# Swapping side chains on a nanobody against a response regulator

A valine on a loop between helices sits at the heart of this site, ringed by the starting nanobody's side chains. The target is a response regulator transcription factor from an Anaerolineae bacterium, possibly just one domain of it. Nothing here was measured: all structures and binding effects are computed predictions.

Target: MSRARRWSEEVEKLWLNLTERERTAAKALANGLENKAIATAMVVNLRTTETHVSKILDKLCVDSRLQAALWVRDHLPESWWR

Starting nanobody: QVQLVESGGGLVQAGDSLRVSCAGSGFTFRFPVMGWFRQAPGKEREFVASIDRDGDTDYADSVRGRFTISRDNAESMMYLQMNSLKPEDTAVYYCAAIRYASRGGGGTIPEAYWGQGTQVTVSS

The predicted pose of the binder on its target:
């Protein structure tokens, strides 16, 4: 009867399928950071950030960075990304 | 708390080499990614190079082939060897390091730790 577990098992599976770097970038997306700001915060090349964002879209099955940001905000506890 | 301190900057001529260093405070140098950024007057801070815990590196196109990043976790040091320096490499060089948020939980985006910078000036 794990309510968060059933609902979050599907959500959690998608989330944990992201790499550690991709999860960090996804939290940045949820906070409204642009790719250059993400790259600076993550100490990576902008091209690497673009790759992370692309992988996030693919793995979360969303079509845009806005949808990825909303996915994080809508499906995860606020303390996980805020 | 974590402190990063750059050193080794200076005035050199075009074509010269220079090595800048970043020393970390504390006993364990366990950042998953460390790197260098630089900022020239009137310009935005730009990525130069990064190195992860496994030694995998990346470079900005403008420095690829001329600059080499390395890290020594045991000595809590990171280095940037800059060869074939050009006047356009003139900038304040900042070391940076990040810890990732924990899996499944943790706070907001980790903010990178930054040093205060070291000036590199390349005259023609």
């Amino acid at each position: 009867m794990s309510r968060a577990r059933r609902w979050s098992e599907e959500v959690e599976k998608l989330w944990l399928n992201l790499t550690e770097r991709e999860r960090t970038a996804a939290k940045a997306l949820a906070n409204g950071l642009e790719n250059k700001a993400i790259a600076t915060a993550m100490v990576v090349n902008l091209r690497t950030t673009e790759t992370h964002v692309s992988k996030i879209l693919d793995k979360l099955c969303v079509d845009s960075r806005l949808q990825a940001a909303l996915w994080v905000r809508d499906h995860l506890p606020e303390s996980w990304w805020r | 708390q974590v402190q990063l301190v750059e050193s080794g900057g200076g005035l050199v001529q075009a074509g010269d080499s220079l090595r800048v260093s970043c020393a970390g405070s504390g006993f364990t140098f366990r950042f998953p990614v460390m790197g260098w950024f630089r900022q020239a007057p009137g310009k935005e801070r730009e990525f130069v190079a990064s190195i992860d815990r496994d030694g995998d590196t990346d470079y900005a196109d403008s420095v690829r082939g001329r600059f080499t990043i390395s890290r020594d976790n045991a000595e809590s040091m990171m280095y940037l060897q800059m060869n074939s320096l050009k006047p356009e490499d003139t900038a304040v060089y900042y070391c940076a390091a990040i810890r990732y948020a924990s899996r499944g939980g943790g706070g907001t985006i980790p903010e990178a730790y930054w040093g205060q910078g070291t000036q590199v000036t390349v005259s023609s």

Numbering runs sequentially along each chain, not by an antibody scheme. The valine is target Val43. The binder's framework lies against the target's Thr40 to Asn45 stretch, while its long CDR3 loop reaches the helix bearing target Arg21 and Lys27. Each round makes swaps in the best design so far and is compared with it. Swaps carry forward only if they come out ahead.

## Round 1

What do A96I and G104W do? In CDR3, Ala96 packs against target Val43, and the Gly104 backbone hydrogen-bonds to target Trp80.

Prediction: The variant scores below the start. No reliable pose emerges, and either larger side chain may crowd its neighbours.

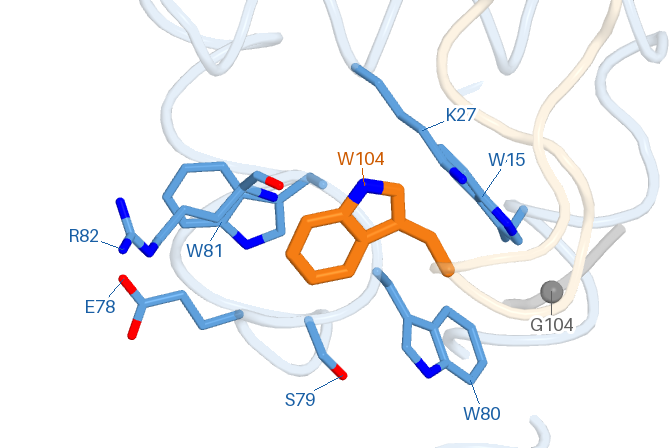
G104W on the earlier pose near target Lys27 and Trp80, with the old side chain gray, the new one orange and target residues blue. The close-ups each come from a single predicted structure, whose polar contacts are dashed; the discussion ignores those that don't recur across predictions.

## Round 2

How do R103W and A112V fare? Binder Arg103 lies against target Leu16 and the like-charged Arg23, while Ala112 grazes target Thr40, Ala41 and Val43.

Prediction: The effect is negative. The binder cannot be placed with confidence, so no contacts explain why.

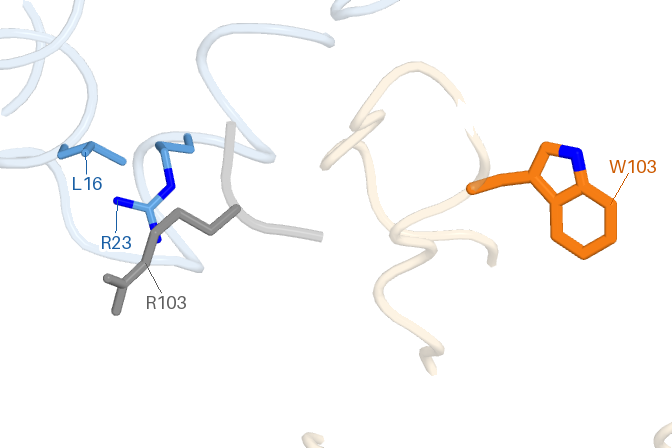
R103W on the earlier pose, beside target Leu16 and Arg23.

## Round 3

What follows from V33D and P110W? Val33 in CDR1 packs against target Val43, and Pro110 in CDR3 only brushes target Ala41.

Prediction: This pair comes out ahead and is kept. Asp33 forms a salt bridge with target Arg21, and Trp110 lies across target Thr24, Lys27 and Ala28. Binder Tyr100 loses Arg21, and binder Arg103 leaves target Leu16. The new charge pair and the broad ring against the helix probably outweigh these losses, though their shares cannot be separated.

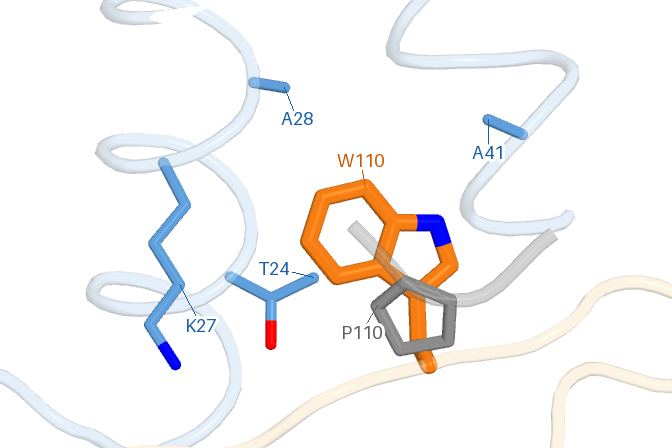
P110W with target Thr24, Lys27, Ala28 and Ala41.

## Round 4

Where do G35V and G105D lead? The binder's Gly35 just reaches target Val43, and its Gly105 just reaches target Trp80.

Prediction: The variant scores far below the best design so far, with no dependable pose. Glycine fits spaces and backbone turns that other residues cannot, which could matter at either position.

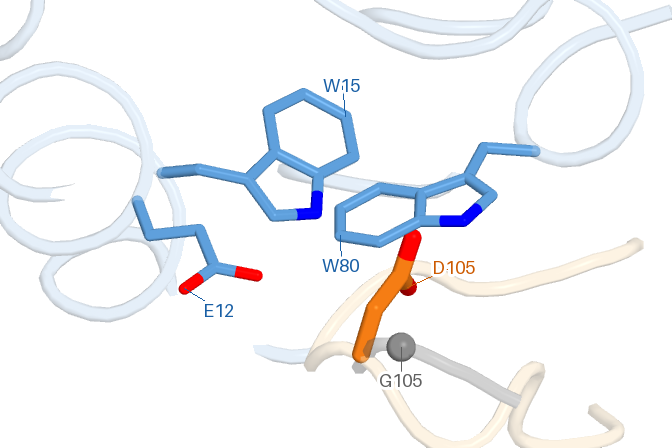
G105D on the earlier pose, near target Glu12, Trp15 and Trp80.

## Round 5

What happens with D33W and D58E? Binder Asp33 and Asp58 form salt bridges with target Arg21 and Arg47, respectively.

Prediction: The effect is strongly negative, and the pose is uncertain. Glutamate preserves the charge at 58, so replacing the acid at 33 with a bulky ring seems the likelier cause.

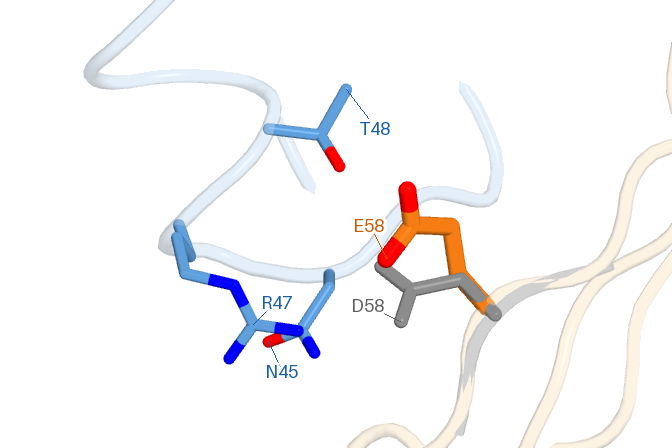
D58E on the earlier pose, beside target Asn45, Arg47 and Thr48.

## Round 6

How about G35F with G106K? Binder Gly35 skims target Val43, and Gly106 has no lasting target contact.

Prediction: The pair falls far behind. No convincing complex forms, perhaps because a phenyl ring at 35 takes space that target Val43 needs.

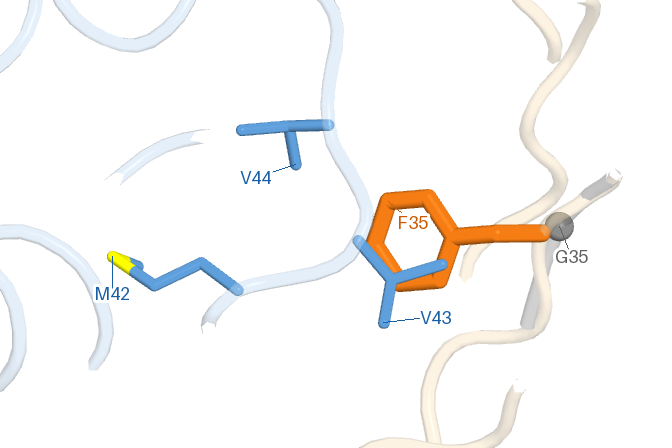
G35F on the earlier pose, by target Met42, Val43 and Val44.

## Round 7

What comes of R103G and G105N? Binder Arg103 now hydrogen-bonds to the backbone of target Ser79, and Gly105 lightly touches target Trp80.

Prediction: The variant scores far above the best design so far and replaces it. Gly103 has no stable contact, but Asn105 packs against target Trp80 and makes a backbone hydrogen bond with target Lys27. Binder Gly104 and Gly107 gain backbone hydrogen bonds with target Arg23 and Lys27, respectively. Binder Tyr100 returns to target Arg21, while Trp110 leaves target Thr24. A more flexible, less positive loop may settle more easily on this basic helix.

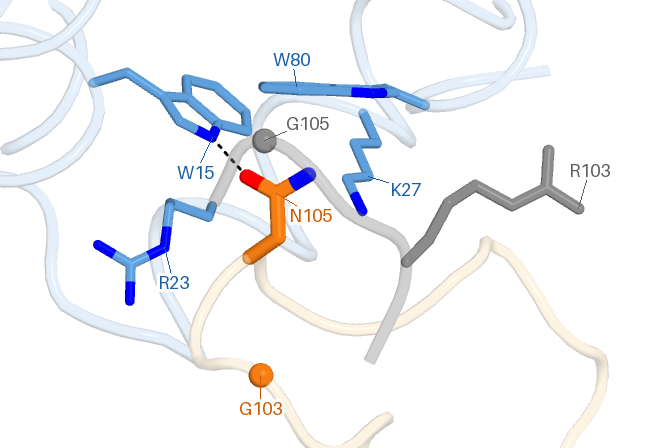
R103G and G105N near target Trp15, Arg23, Lys27 and Trp80, with the old binder laid onto the new pose.

## Round 8

What do D33F and G35S bring? Binder Asp33 pairs with target Arg21, and Gly35 sits at the edge of target Val43.

Prediction: A large negative effect results, with no trustworthy pose. Phenylalanine cannot form the salt bridge, and even serine may be too big at 35.

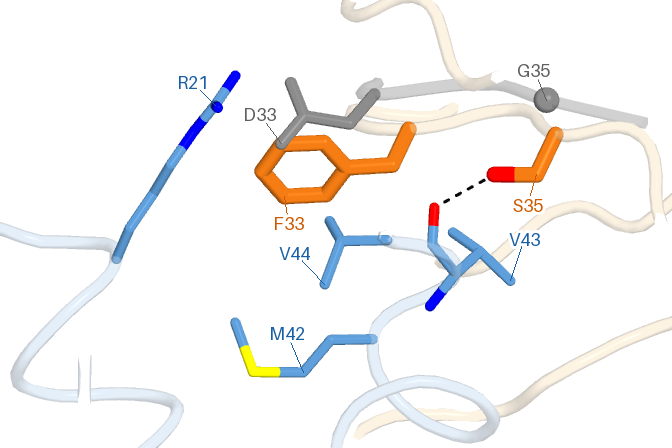
D33F and G35S with target Arg21, Met42, Val43 and Val44.

## Round 9

How do I98V and G107A compare? Binder Ile98 packs against target Met42 and Val43, and the Gly107 backbone hydrogen-bonds to target Thr24 and Lys27.

Prediction: They come out behind. Val98 keeps the same partners, but Ala107 trades its hydrogen bonds for packing on target Trp80. Binder Gly104 loses target Arg23, while binder Gly106, Thr108 and Trp110 gain contacts with target Trp15, Lys27 and Thr24, respectively. The added methyl may push the loop into a less favorable arrangement.

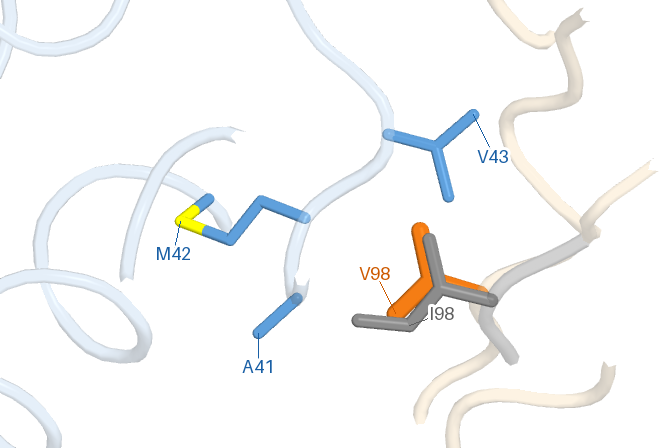
I98V beside target Ala41, Met42 and Val43.

## Round 10

What is the effect of I98T and A101P? Binder Ile98 rests on target Met42 and Val43, and Ala101 grazes target Glu20.

Prediction: The effect is positive, and both swaps are kept. Thr98 retains the packing, and Pro101 makes no steady contact. Binder Trp110 gains packing on target Thr24 and Lys27, although the backbone bonds of binder Gly104 to target Arg23 and Gly107 to Lys27 disappear. Proline may stiffen CDR3 in a shape that seats the tryptophan, but neither swap is tested alone.

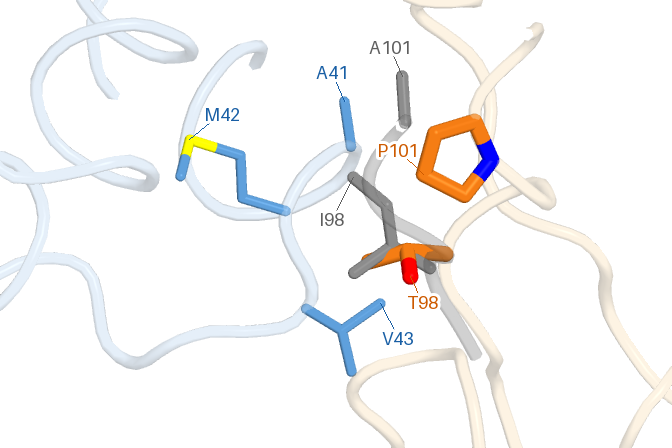
I98T and A101P, shown with target Ala41, Met42 and Val43.

## Round 11

Where do D33N and E111Y leave the design? Binder Asp33 bridges to target Arg21, and Glu111 brushes target Ala41.

Prediction: It scores far below the best design so far and lacks a reliable pose. Both swaps remove negative charge, which may matter against a site carrying arginines and lysines.

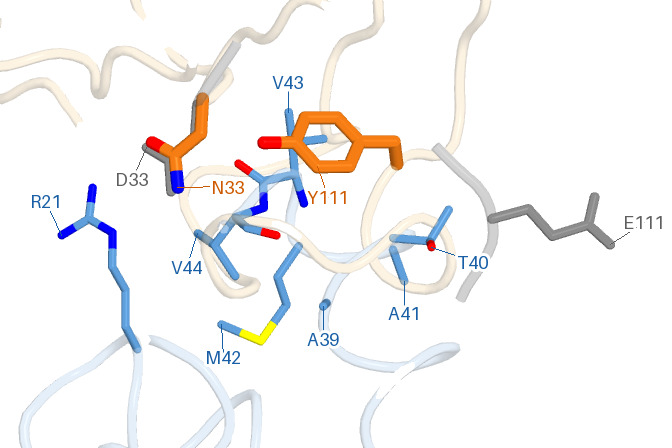
D33N and E111Y on the earlier pose, near target Arg21, Ala41 and Val43.

## Round 12

What about D33F with S50V? Binder Asp33 holds target Arg21, and Ser50 in CDR2 has only light contact with target Val43.

Prediction: The pair lands far behind, with no confident placement. As in round 8, the lost salt bridge is a plausible cause, though valine may contribute.

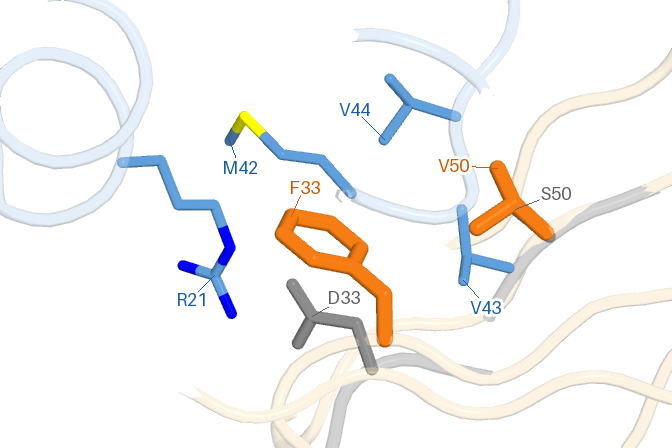
D33F and S50V on the earlier pose, by target Arg21 and Val43.

## Round 13

How do D33N and D58S turn out? Binder Asp33 pairs with target Arg21, while Asp58 now only grazes target Asn45 and Thr48.

Prediction: The effect is strongly negative. Asn33 hydrogen-bonds to the backbone of target Met42 and Val43, and Ser58 stays marginal. Binder Asp52 takes over the bridge to Arg21, apparently without compensating. Because asparagine nearly matches aspartate in shape, this suggests that charge matters at 33.

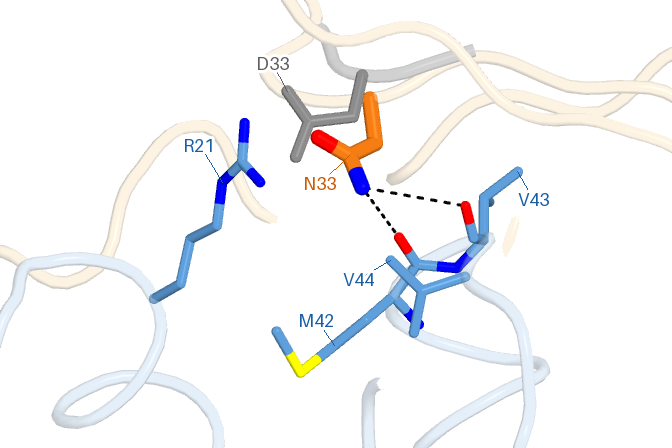
D33N with target Arg21, Met42, Val43 and Val44.

## Round 14

What do G35E and A96V change? Both binder positions face target Val43, with Gly35 skimming it and Ala96 packed against it.

Prediction: The variant scores far below the best design so far. Its pose is unresolved, and both swaps probably narrow the hollow that receives the target valine.

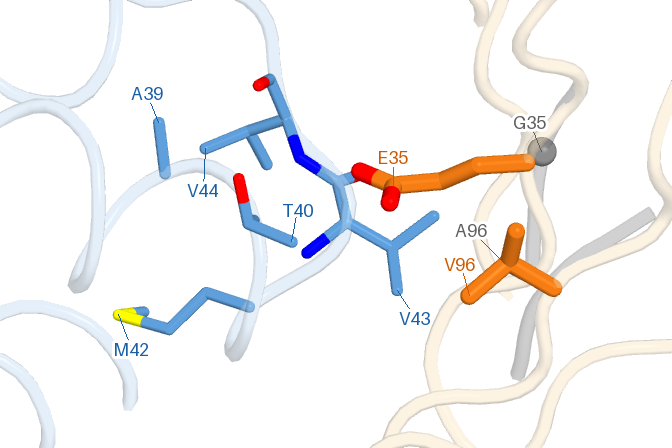
G35E and A96V on the earlier pose, around target Thr40, Met42 and Val43.

## Round 15

What results from S50A and N105D? Binder Ser50 brushes target Val43, and Asn105 now only brushes target Ser79 and Trp80.

Prediction: The variant comes out about level and is not kept. Ala50 still skims Val43, and Asp105 has no steady partner. Binder Arg53 gains a salt bridge with target Glu20 but nears the like-charged Arg21, and binder Asp58 hydrogen-bonds to target Thr48. Neither replaced side chain seems essential in this design.

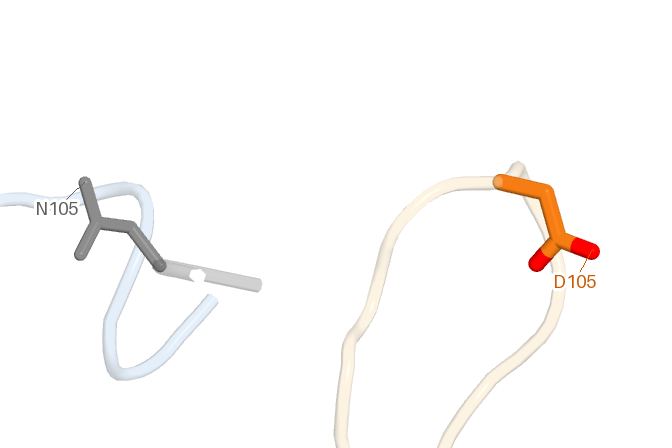
N105D with the old binder laid onto the new pose and no target residue close enough to draw.

## Round 16

How does A96V do alongside E111Y? Binder Ala96 packs against target Val43, and Glu111 just reaches target Ala41.

Prediction: The combination falls far behind. Both new residues keep the old contacts, and binder Arg53 gains a salt bridge with target Glu20, so the contacts do not explain the drop.

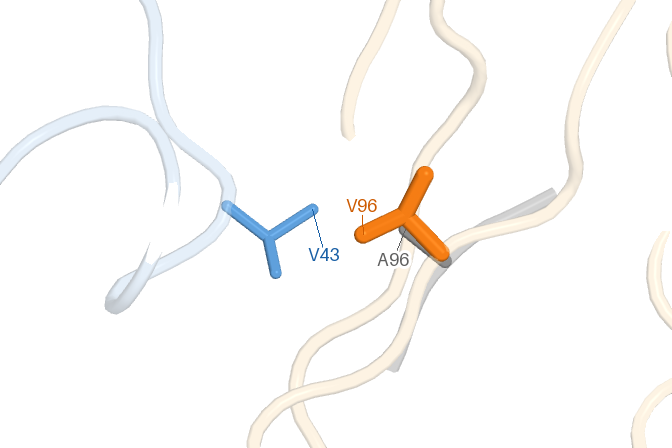
A96V against target Val43.

## Round 17

What follows from D33Q and G35L? Binder Asp33 bridges to target Arg21, and Gly35 borders target Val43.

Prediction: The effect is large and negative, with no dependable pose. Lost charge at 33, added bulk at 35 or both could be responsible.

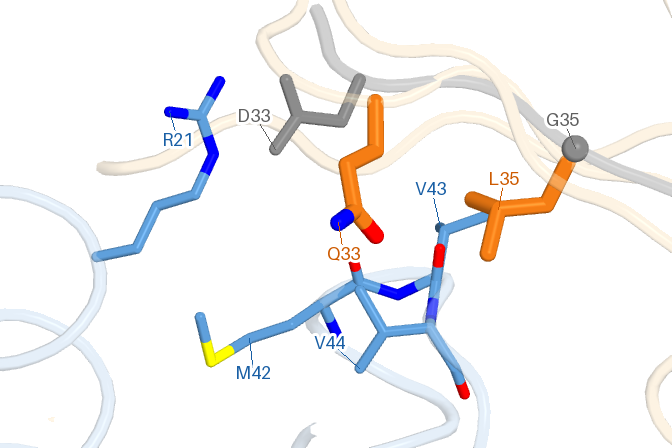
D33Q and G35L on the earlier pose, near target Arg21 and Val43.

## Round 18

Where do S50V and W110N lead? Binder Ser50 grazes target Val43, and Trp110 covers target Thr24, Lys27, Ala28, Asn31 and Leu33.

Prediction: The variant scores far below the best design so far. Val50 now packs against Val43, but Asn110 only brushes target Ala41. Binder Ile109 reaches target Ala28 and Asn105 makes a backbone bond with target Lys27, while binder Arg53 nears the like-charged target Arg21. The gains probably cannot replace the tryptophan's broad surface.

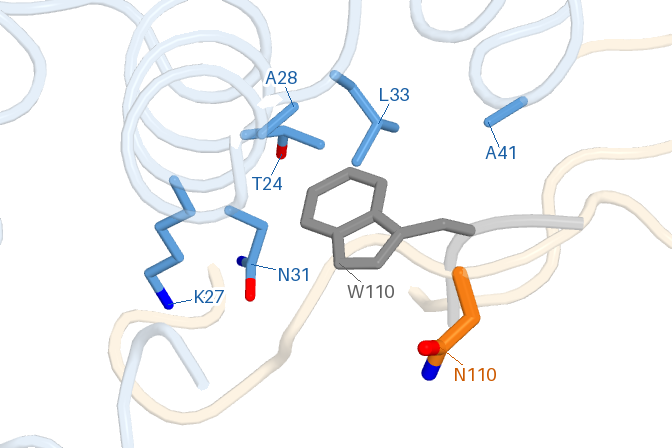
W110N with target Thr24, Lys27, Ala28, Asn31, Leu33 and Ala41.

## Round 19

What do D33E and W110F do? Binder Asp33 pairs with target Arg21, and Trp110 spans the target from Thr24 to Leu33.

Prediction: They come out behind. Glu33 keeps the salt bridge and packs against target Val44. Phe110 keeps Thr24 but gives up the rest of its patch for target Ala41 and Met42. Binder Asp52 also bridges to Arg21, and binder Thr98 hydrogen-bonds to the Ala41 backbone. Preserving charge and aromatic character may limit the loss, but the smaller ring covers less of the helix.

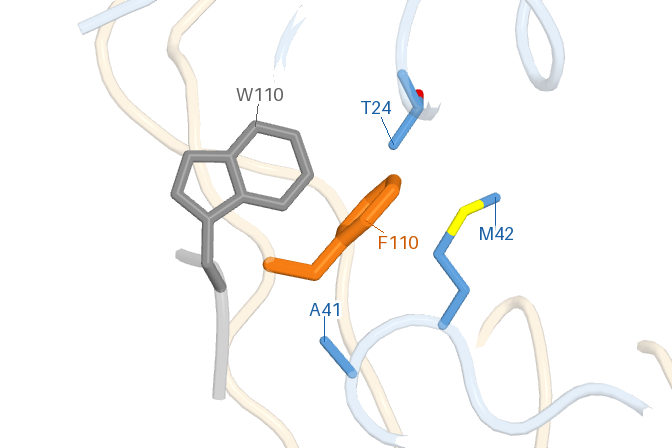
W110F near target Thr24, Ala41 and Met42, with the old binder laid onto the new pose.

## What this target wants from a binder

The best design overall comes from round 10 and carries V33D, I98T, A101P, R103G, G105N and P110W. It scores far above the start in the prediction, with a confidently modelled interface.

Final nanobody: QVQLVESGGGLVQAGDSLRVSCAGSGFTFRFPDMGWFRQAPGKEREFVASIDRDGDTDYADSVRGRFTISRDNAESMMYLQMNSLKPEDTAVYYCAATRYPSGGNGGTIWEAYWGQGTQVTVSS

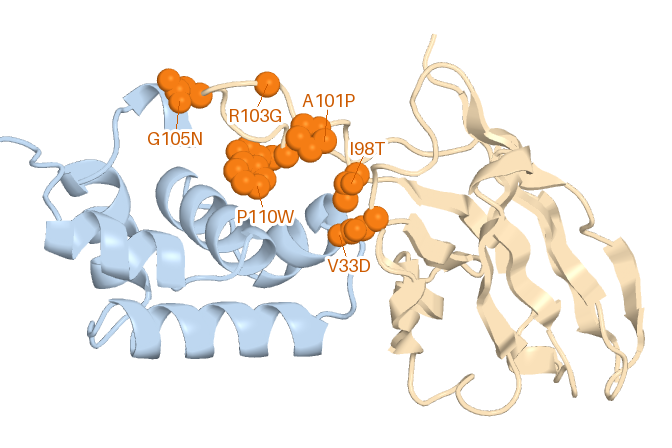
The final complex, with the target pale blue, the binder pale orange and side chains that differ from the start as orange spheres.

The predictions favor an aspartate at binder position 33, facing target Arg21, and a tryptophan at 110, spread over target Thr24, Lys27, Ala28, Asn31 and Leu33. Around target Val43 they favor compact residues: Gly35, Ala96, Thr98, and serine or alanine at 50. The unswapped framework completes the modelled interface. Binder Phe37 and Trp114 lie on target Thr40, with Phe37 also on Val43, while binder Phe47 meets target Val44 and Asn45 and binder Glu44 pairs with target Lys36.

Within CDR3, the predictions favor Pro101, Gly103 and Gly107, possibly for the shape they give the loop, with asparagine or aspartate at 105. They disfavor removing the acid at 33, shrinking the ring at 110, enlarging 35 or 96, and replacing Glu111 with tyrosine. Because all swaps come in pairs, the firmest lessons are those that recur with different partners, above all keeping the charge at 33 and the space at 35.